# Nanobody mutations against emfourin

The target is the protealysin inhibitor emfourin from Demequina.

Target sequence: MIIALEVSGGFVAAPGLAESHRLDTGTLEPALAREVEAIVGGVDAFALPPQVGESRPGGADRFTYALTFRDDDRVHAVELTDPIADPSLARLVEIVRAGPRGA

Starting nanobody, numbered sequentially rather than by an antibody scheme: QVQLQESGGGLVQPGGSLRLSCAASGSISRIFLMGWYRQAPGKQREQVATIYRRRFIEYADSVKGRFTISRDNAKNTVYLQMNSLKPEDTAVYYCNALVSDENGGVLLSWGQGTQVTVSS

The predicted pose of the binder on its target:
Amino acid sequence: MIIALEVSGGFVAAPGLAESHRLDTGTLEPALAREVEAIVGGVDAFALPPQVGESRPGGADRFTYALTFRDDDRVHAVELTDPIADPSLARLVEIVRAGPRGA
Amino acid sequence: QVQLQESGGGLVQPGGSLRLSCAASGSISRIFLMGWYRQAPGKQREQVATIYRRRFIEYADSVKGRFTISRDNAKNTVYLQMNSLKPEDTAVYYCNALVSDENGGVLLSWGQGTQVTVSS
């Protein structure tokens, strides 16, 4: 399973804050792979609503976390607004963000 | 609604080249990724290449070094340059796109497919 994360600032004044991370569960250490898979299953990642958390007009200085999940030809994306209220999703973002950047 | 239109398929000899195009149109706010998949008769559909919104590109092992995915963000179009084509590359090639619309909905859309035939 591939999990991609994009982290962006809400304002155009900070374009250099954009981050891109990618994680392949097939190449993780077994214990970490099991943790990630447990989170994905526990939150039912492919059935999450497209936006999780409060999204308000004018909240432009908040970070946005865009998670994309791909398992073969099964693909889904979820946008999370800072702060991430679900501890499992917050942990998932933390794990993916600690991985290699896409450059 | 989002529509994907593939073009560029056809018949080619082994060692030849083709360039596939896929244009996304409709109510699109953001494209998270676009990709190419293929399905040969009697086989399951498989990933060929995927290009993410930012910097990540994936290829199937069988096409690495021969195929190149690229995109034109101004046209919401993805391309697949296929070089050194082999009979094993014969399949229907499908474009897909994971997009968000104006209402914040997320939708995976598929094209209708384009035939690529590599005849020996």

All structures, and all verdicts on whether a mutation strengthens, weakens or preserves binding, come from computation rather than measurement.

## Arginine 55 to lysine, phenylalanine 56 to tryptophan, leucine 98 to phenylalanine

This mutant ranks lower than the parent sequence, which is the starting nanobody. It keeps a positive charge in CDR2 and enlarges hydrophobic side chains in CDR2 and CDR3. Neither sequence docks reliably, so contacts cannot explain the difference.

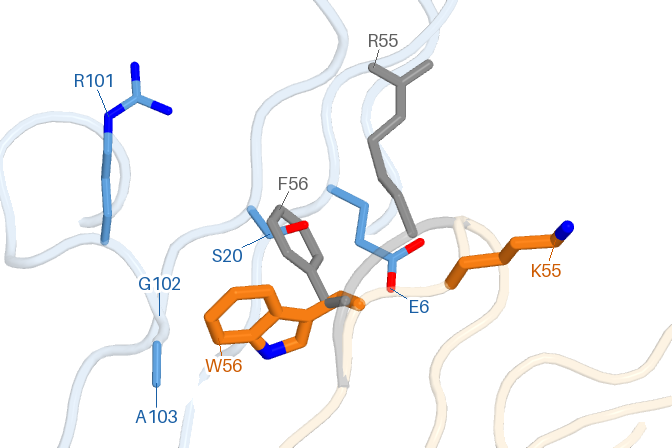
Phenylalanine 56 to tryptophan and arginine 55 to lysine near target Glu6 and Ser20, with old side chains gray, new ones orange and target residues blue. Dashes in these pictures mark polar contacts in a single prediction; the discussion ignores those that don't recur across predictions.

## Arginine 53 to leucine, leucine 98 to valine

Predicted affinity is lower. CDR2 loses a charge and a CDR3 side chain shortens, but the nanobody's placement remains uncertain.

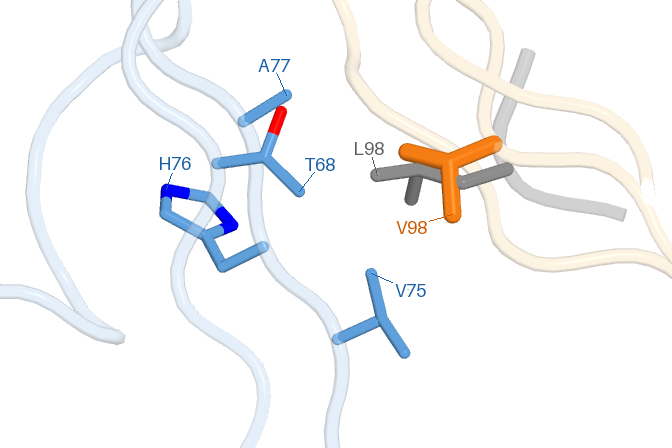
Leucine 98 to valine, with target Val75, His76 and Ala77.

## Phenylalanine 32 to glutamate, arginine 53 to histidine, phenylalanine 56 to asparagine

These mutations are expected to reduce affinity. Phenyl rings in CDR1 and CDR2 give way to polar groups, which are costlier to bury, though no dependable model confirms that explanation.

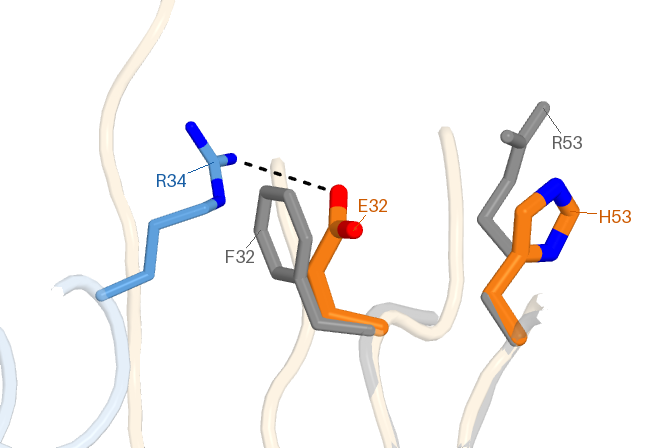
Phenylalanine 32 to glutamate and arginine 53 to histidine, with target Arg34.

## Leucine 33 to proline, phenylalanine 56 to valine, leucine 108 to isoleucine

The combination is predicted to be harmful. Proline restricts the CDR1 backbone, while the CDR2 and CDR3 replacements branch close to the main chain. No clear interface emerges.

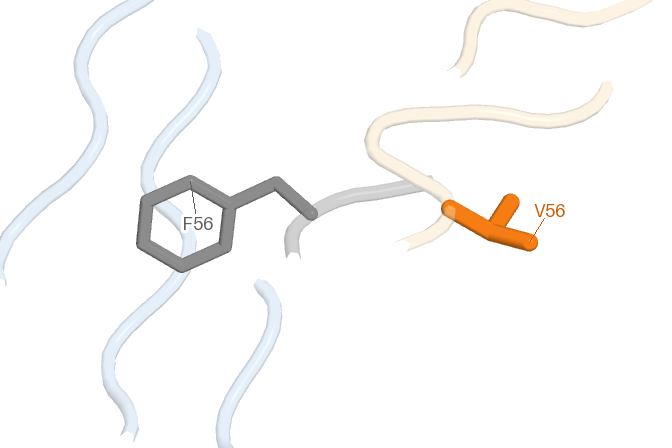
Phenylalanine 56 to valine, with no target residue close enough to draw.

## Leucine 33 to valine, leucine 98 to tryptophan

This pair is predicted to diminish binding. Shrinking a hydrophobic side chain in CDR1 and enlarging one in CDR3 leaves the docking unresolved.

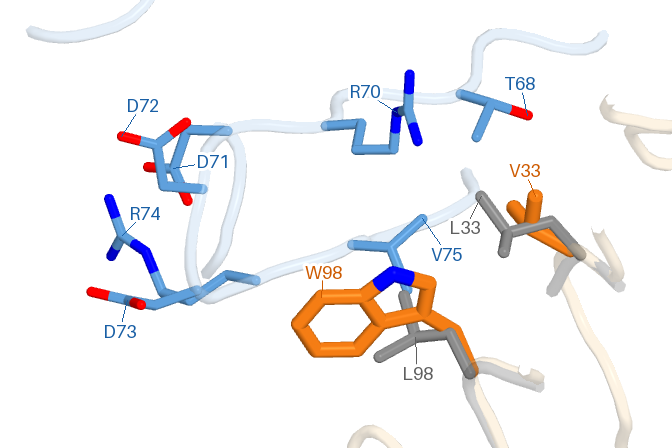
Leucine 98 to tryptophan and leucine 33 to valine, with target Thr68, Arg70 and Val75.

## Leucine 33 to serine, glutamate 58 to methionine, valine 106 to isoleucine

The mutant ranks lower. CDR1 becomes more polar, CDR2 loses a negative charge and CDR3 gains a little bulk, with no trustworthy contacts to interpret.

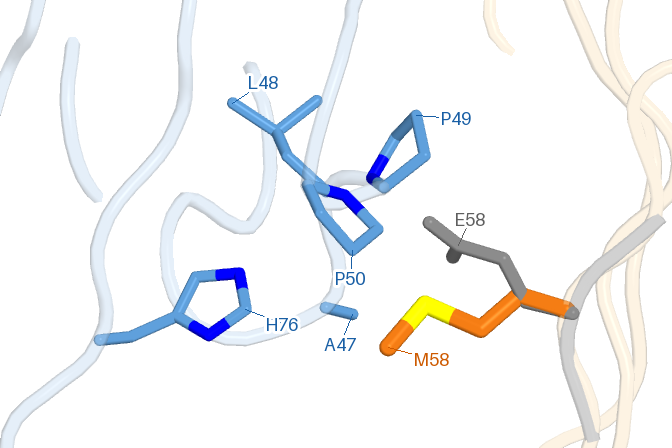
Glutamate 58 to methionine, with target Pro49, Pro50 and His76.

## Arginine 30 to lysine, leucine 108 to tryptophan

Expected affinity falls. CDR1 keeps its charge and CDR3 acquires a large ring, but the modelled complex is too uncertain to implicate either.

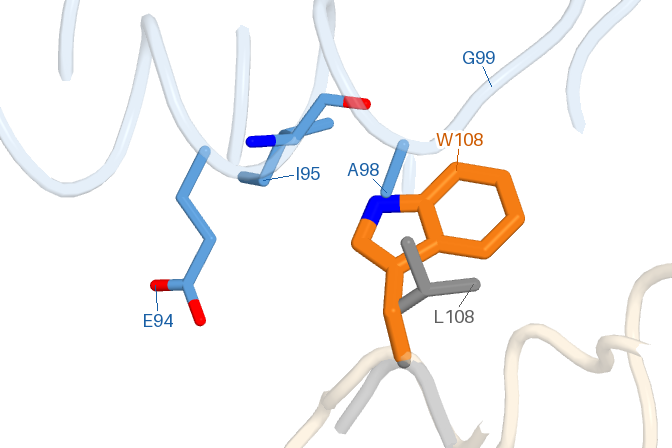
Leucine 108 to tryptophan, with target Glu94, Ile95 and Ala98.

## Phenylalanine 56 to tyrosine, glutamate 58 to aspartate

Together these conservative CDR2 mutations are predicted to be harmful. They add a hydroxyl and shorten an acidic side chain without settling where the nanobody sits.

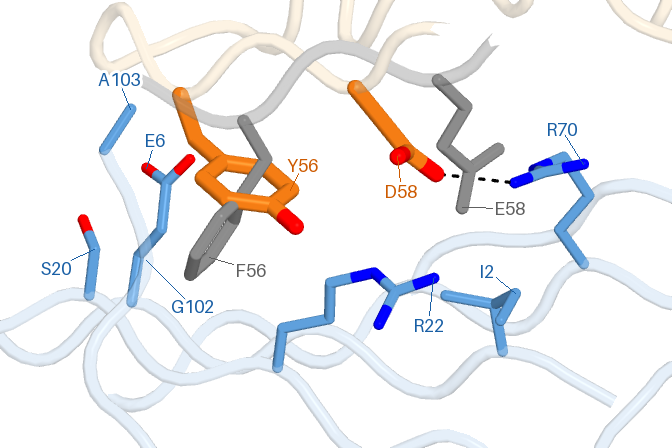
Phenylalanine 56 to tyrosine and glutamate 58 to aspartate, with target Glu6, Ser20 and Arg22.

## Phenylalanine 32 to leucine, arginine 54 to glycine

Predicted binding weakens. CDR1 loses a ring and CDR2 should become more flexible, but the docking is again unreliable.

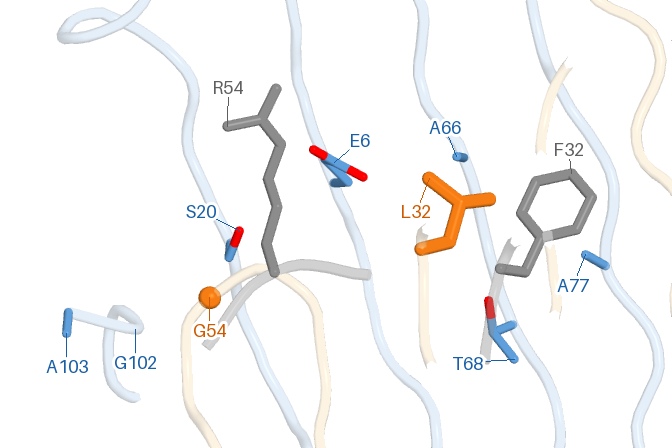
Arginine 54 to glycine and phenylalanine 32 to leucine, with target Glu6, Ala66 and Ala77.

## Arginine 53 to phenylalanine, leucine 98 to glutamate

The pair is expected to reduce affinity. Trading charge for a ring in CDR2, and hydrophobic surface for charge in CDR3, yields no credible binding arrangement.

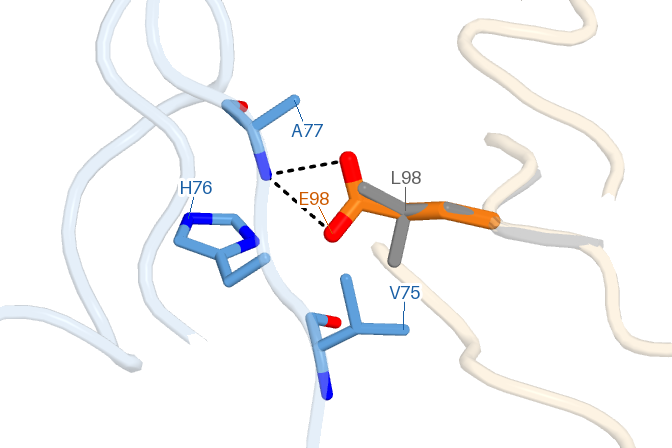
Leucine 98 to glutamate, with target Val75, His76 and Ala77.

## Phenylalanine 32 to arginine, arginine 53 to lysine

This mutant ranks lower. It adds positive charge to CDR1 and preserves it in CDR2, and its placement stays doubtful. The starting nanobody remains the parent sequence.

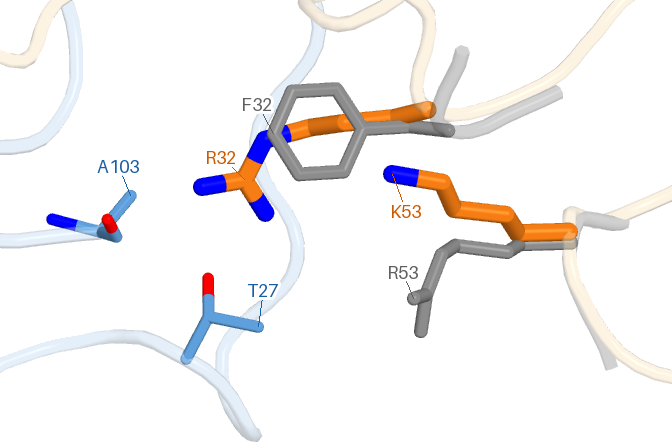
Phenylalanine 32 to arginine and arginine 53 to lysine, with target Thr27 and Ala103.

## Arginine 53 to leucine, arginine 54 to tyrosine

These mutations are predicted to boost binding greatly, and both are carried forward. The nanobody now has a defined position, with CDR2 residues Leu53 and Tyr54 making backbone hydrogen bonds to Glu6 in a target strand. Tyr54 also lies against target Glu6, Val7, Ser8, Thr64, Tyr65 and Ala66, and hydrogen bonds to Thr64 and Glu79.

A flat ring plausibly covers this strand surface better than a flexible, charged arginine. Leu53 appeared earlier, beside Val98, in a lower-ranking mutant, which points toward the tyrosine, but neither mutation is tested alone.

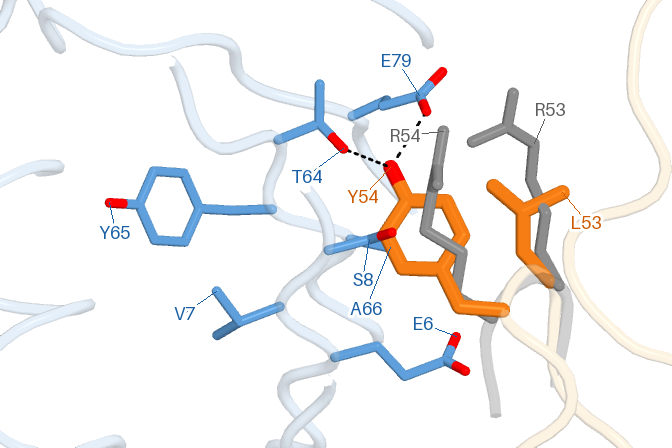
Arginine 54 to tyrosine and arginine 53 to leucine, with target Glu6, Thr64, Ala66 and Glu79.

## Phenylalanine 56 to methionine, leucine 108 to glutamate

The mutant ranks higher and becomes the parent sequence. In CDR2, Met56 retains the phenylalanine's backbone hydrogen bond to target Glu6 and its contact with Glu6 and Ser20. In CDR3, Glu108 still touches target Val75 and adds a salt bridge to Arg70, while the nanobody's Tyr54 loses contact with target Val7. The new charge pairing could explain the gain, although the flexible methionine may also fit better.

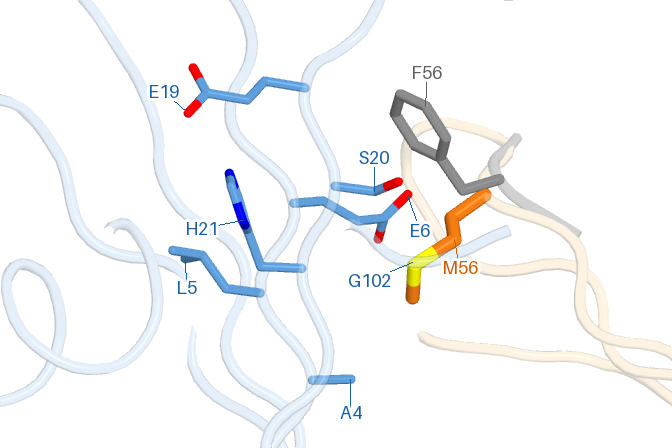
Phenylalanine 56 to methionine, with target Ala4, Glu6 and Ser20.

## Arginine 30 to tyrosine, leucine 33 to phenylalanine, leucine 98 to phenylalanine

Predicted affinity is far lower, and the mutations are dropped. In the parent sequence, Arg30 forms a salt bridge with target Glu79, Leu33 grazes Thr68 and Arg70, and Leu98 rests on the strand at Val75, His76 and Ala77. The mutant no longer docks reliably. Losing the charge pair or crowding the strands with rings could be responsible.

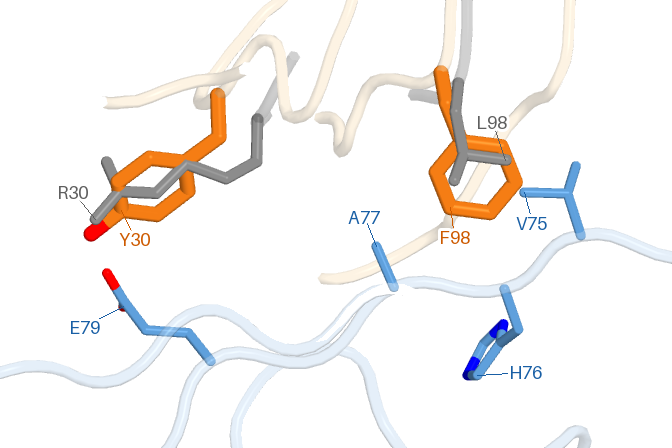
Leucine 98 to phenylalanine and arginine 30 to tyrosine, with target Val75, His76, Ala77 and Glu79.

## Arginine 30 to lysine, arginine 55 to glycine, glycine 104 to asparagine

This set is expected to enhance affinity, and all three mutations enter the parent sequence. Lys30 preserves the salt bridge to target Glu79 and adds a hydrogen bond to Gln51 in a target loop. Gly55 keeps the backbone hydrogen bond to target Glu6, which needs no side chain. Asn104 has no lasting contact, where glycine brushed target Pro49 and Pro50.

The added hydrogen bond may help, as may glycine's backbone freedom. Lys30 also appeared in a lower-ranking mutant of the starting nanobody, so any benefit probably depends on context.

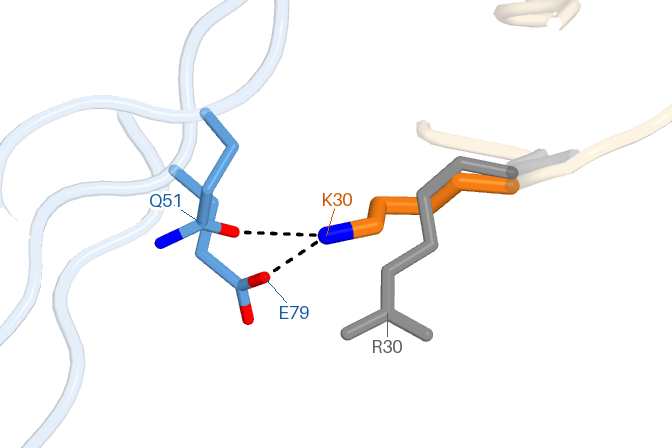
Arginine 30 to lysine, with target Gln51 and Glu79.

## Leucine 53 to asparagine, leucine 98 to methionine

The pair is predicted to diminish binding sharply and is not kept. Leu53 made a backbone hydrogen bond to target Glu6, and Leu98 covered Val75 to Ala77, but the mutant's placement is uncertain. Asparagine could make the same backbone bond, so an altered CDR2 shape or a poorer fit of the unbranched methionine may be the cause.

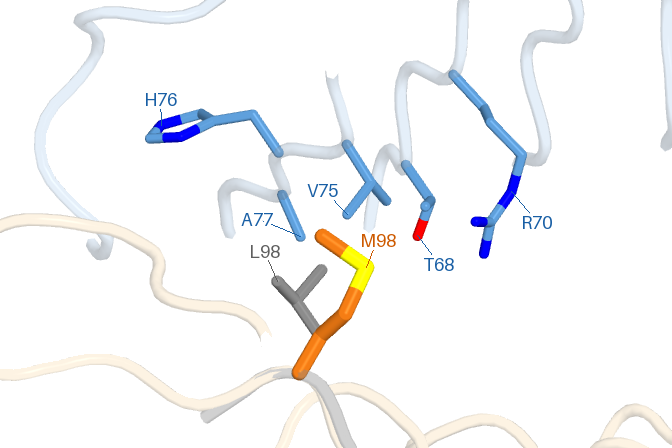
Leucine 98 to methionine, with target Val75, His76 and Ala77.

## Tyrosine 54 to phenylalanine, glycine 105 to aspartate

These mutations are predicted to be harmless, ranking about level with the parent sequence, which stays in place. Phe54 keeps the backbone hydrogen bond to target Glu6 and still covers Glu6, Ser8, Thr64 and Ala66, but loses the hydrogen bonds to Thr64 and Glu79 and touches less of the surface. Asp105 gives up glycine's slight contact with target Pro50. Elsewhere in the nanobody, Asn104 now meets that proline and Lys30 loses its bond to target Gln51.

The ring therefore seems more important than the hydroxyl, unless the CDR3 change compensates.

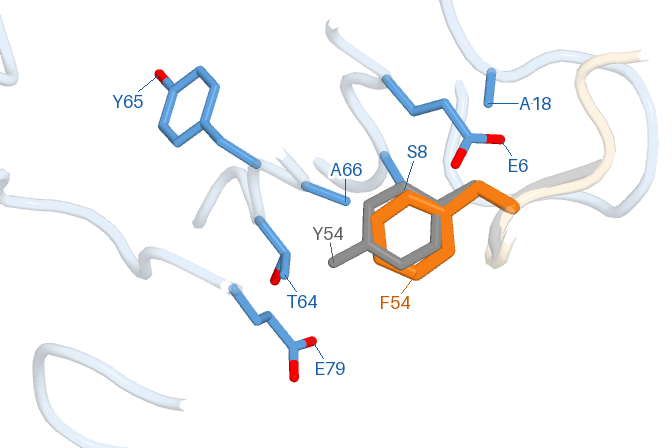
Tyrosine 54 to phenylalanine, with target Glu6, Ser8, Thr64, Ala66 and Glu79.

## Leucine 33 to asparagine, tyrosine 54 to tryptophan, valine 106 to isoleucine

The mutant ranks lower and is set aside. Trp54 keeps the backbone hydrogen bond to target Glu6 but leaves Thr64, Tyr65, Ala66 and Glu79 for Pro15 and Leu17. Asn33 grazes only target Thr68, losing Arg70, and Ile106 touches Pro50 and His76 as valine did. The nanobody's Tyr52 gains contact with target Ala4, while Lys30 loses its bond to Gln51.

Tryptophan may be too large for the site that tyrosine and phenylalanine share, though the other mutations could contribute.

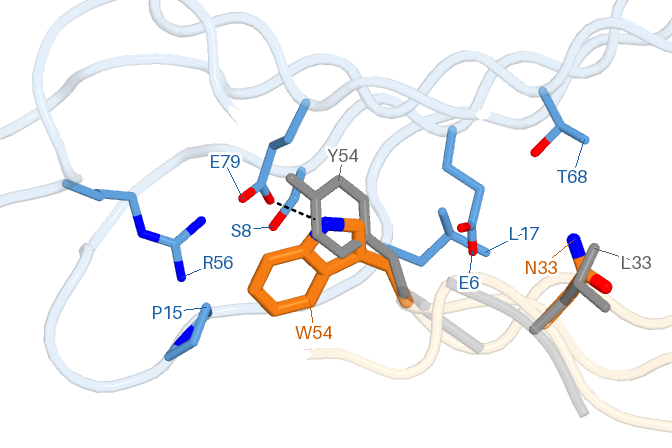
Tyrosine 54 to tryptophan and leucine 33 to asparagine, with target Glu6, Pro15, Leu17 and Thr68.

## What emfourin wants from a binder

The best design carries Lys30, Leu53, Tyr54, Gly55, Met56, Asn104 and Glu108. It ranks far higher than the starting nanobody and has a confidently modelled interface.

Final sequence: QVQLQESGGGLVQPGGSLRLSCAASGSISKIFLMGWYRQAPGKQREQVATIYLYGMIEYADSVKGRFTISRDNAKNTVYLQMNSLKPEDTAVYYCNALVSDENNGVLESWGQGTQVTVSS

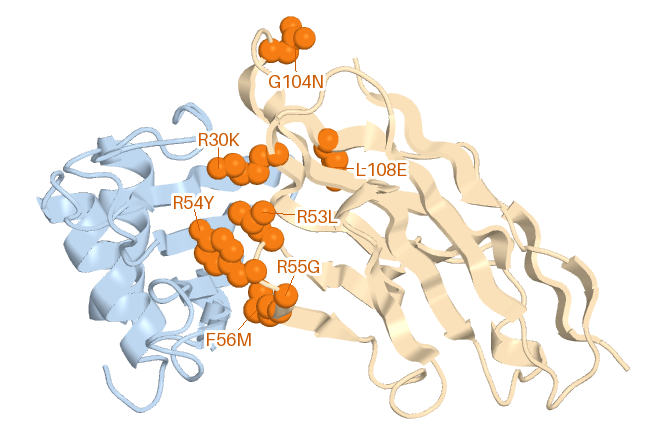
The final complex, with the target pale blue, the nanobody pale orange and mutated side chains as orange spheres.

The predictions favor a CDR2 whose residues 53 to 56 make backbone hydrogen bonds with target Glu6. Position 54 suits a single aromatic ring over target Ser8, Thr64 and Ala66, with leucine at 53 and glycine and methionine accommodated at 55 and 56.

They also favor complementary charges, with Lys30 facing target Glu79 and Glu58 facing target Arg22. Glu108 touches target Val75, but its salt bridge to Arg70 is absent from the final model and is less certain.

The remaining contacts are largely hydrophobic or aromatic. The nanobody's Phe32 covers target Pro50, Ala77 and Val78, Tyr52 meets Glu6 and Thr68, Leu98 lies along Val75 to Ala77, and Ser100 and Val106 touch Pro50.

The predictions disfavor tryptophan at 54, asparagine at 53, loss of the positive charge at 30, and replacing Phe32, Leu33 or Leu98. Each warning comes from mutants with several mutations, many without a reliable structure, so none is established for a position alone.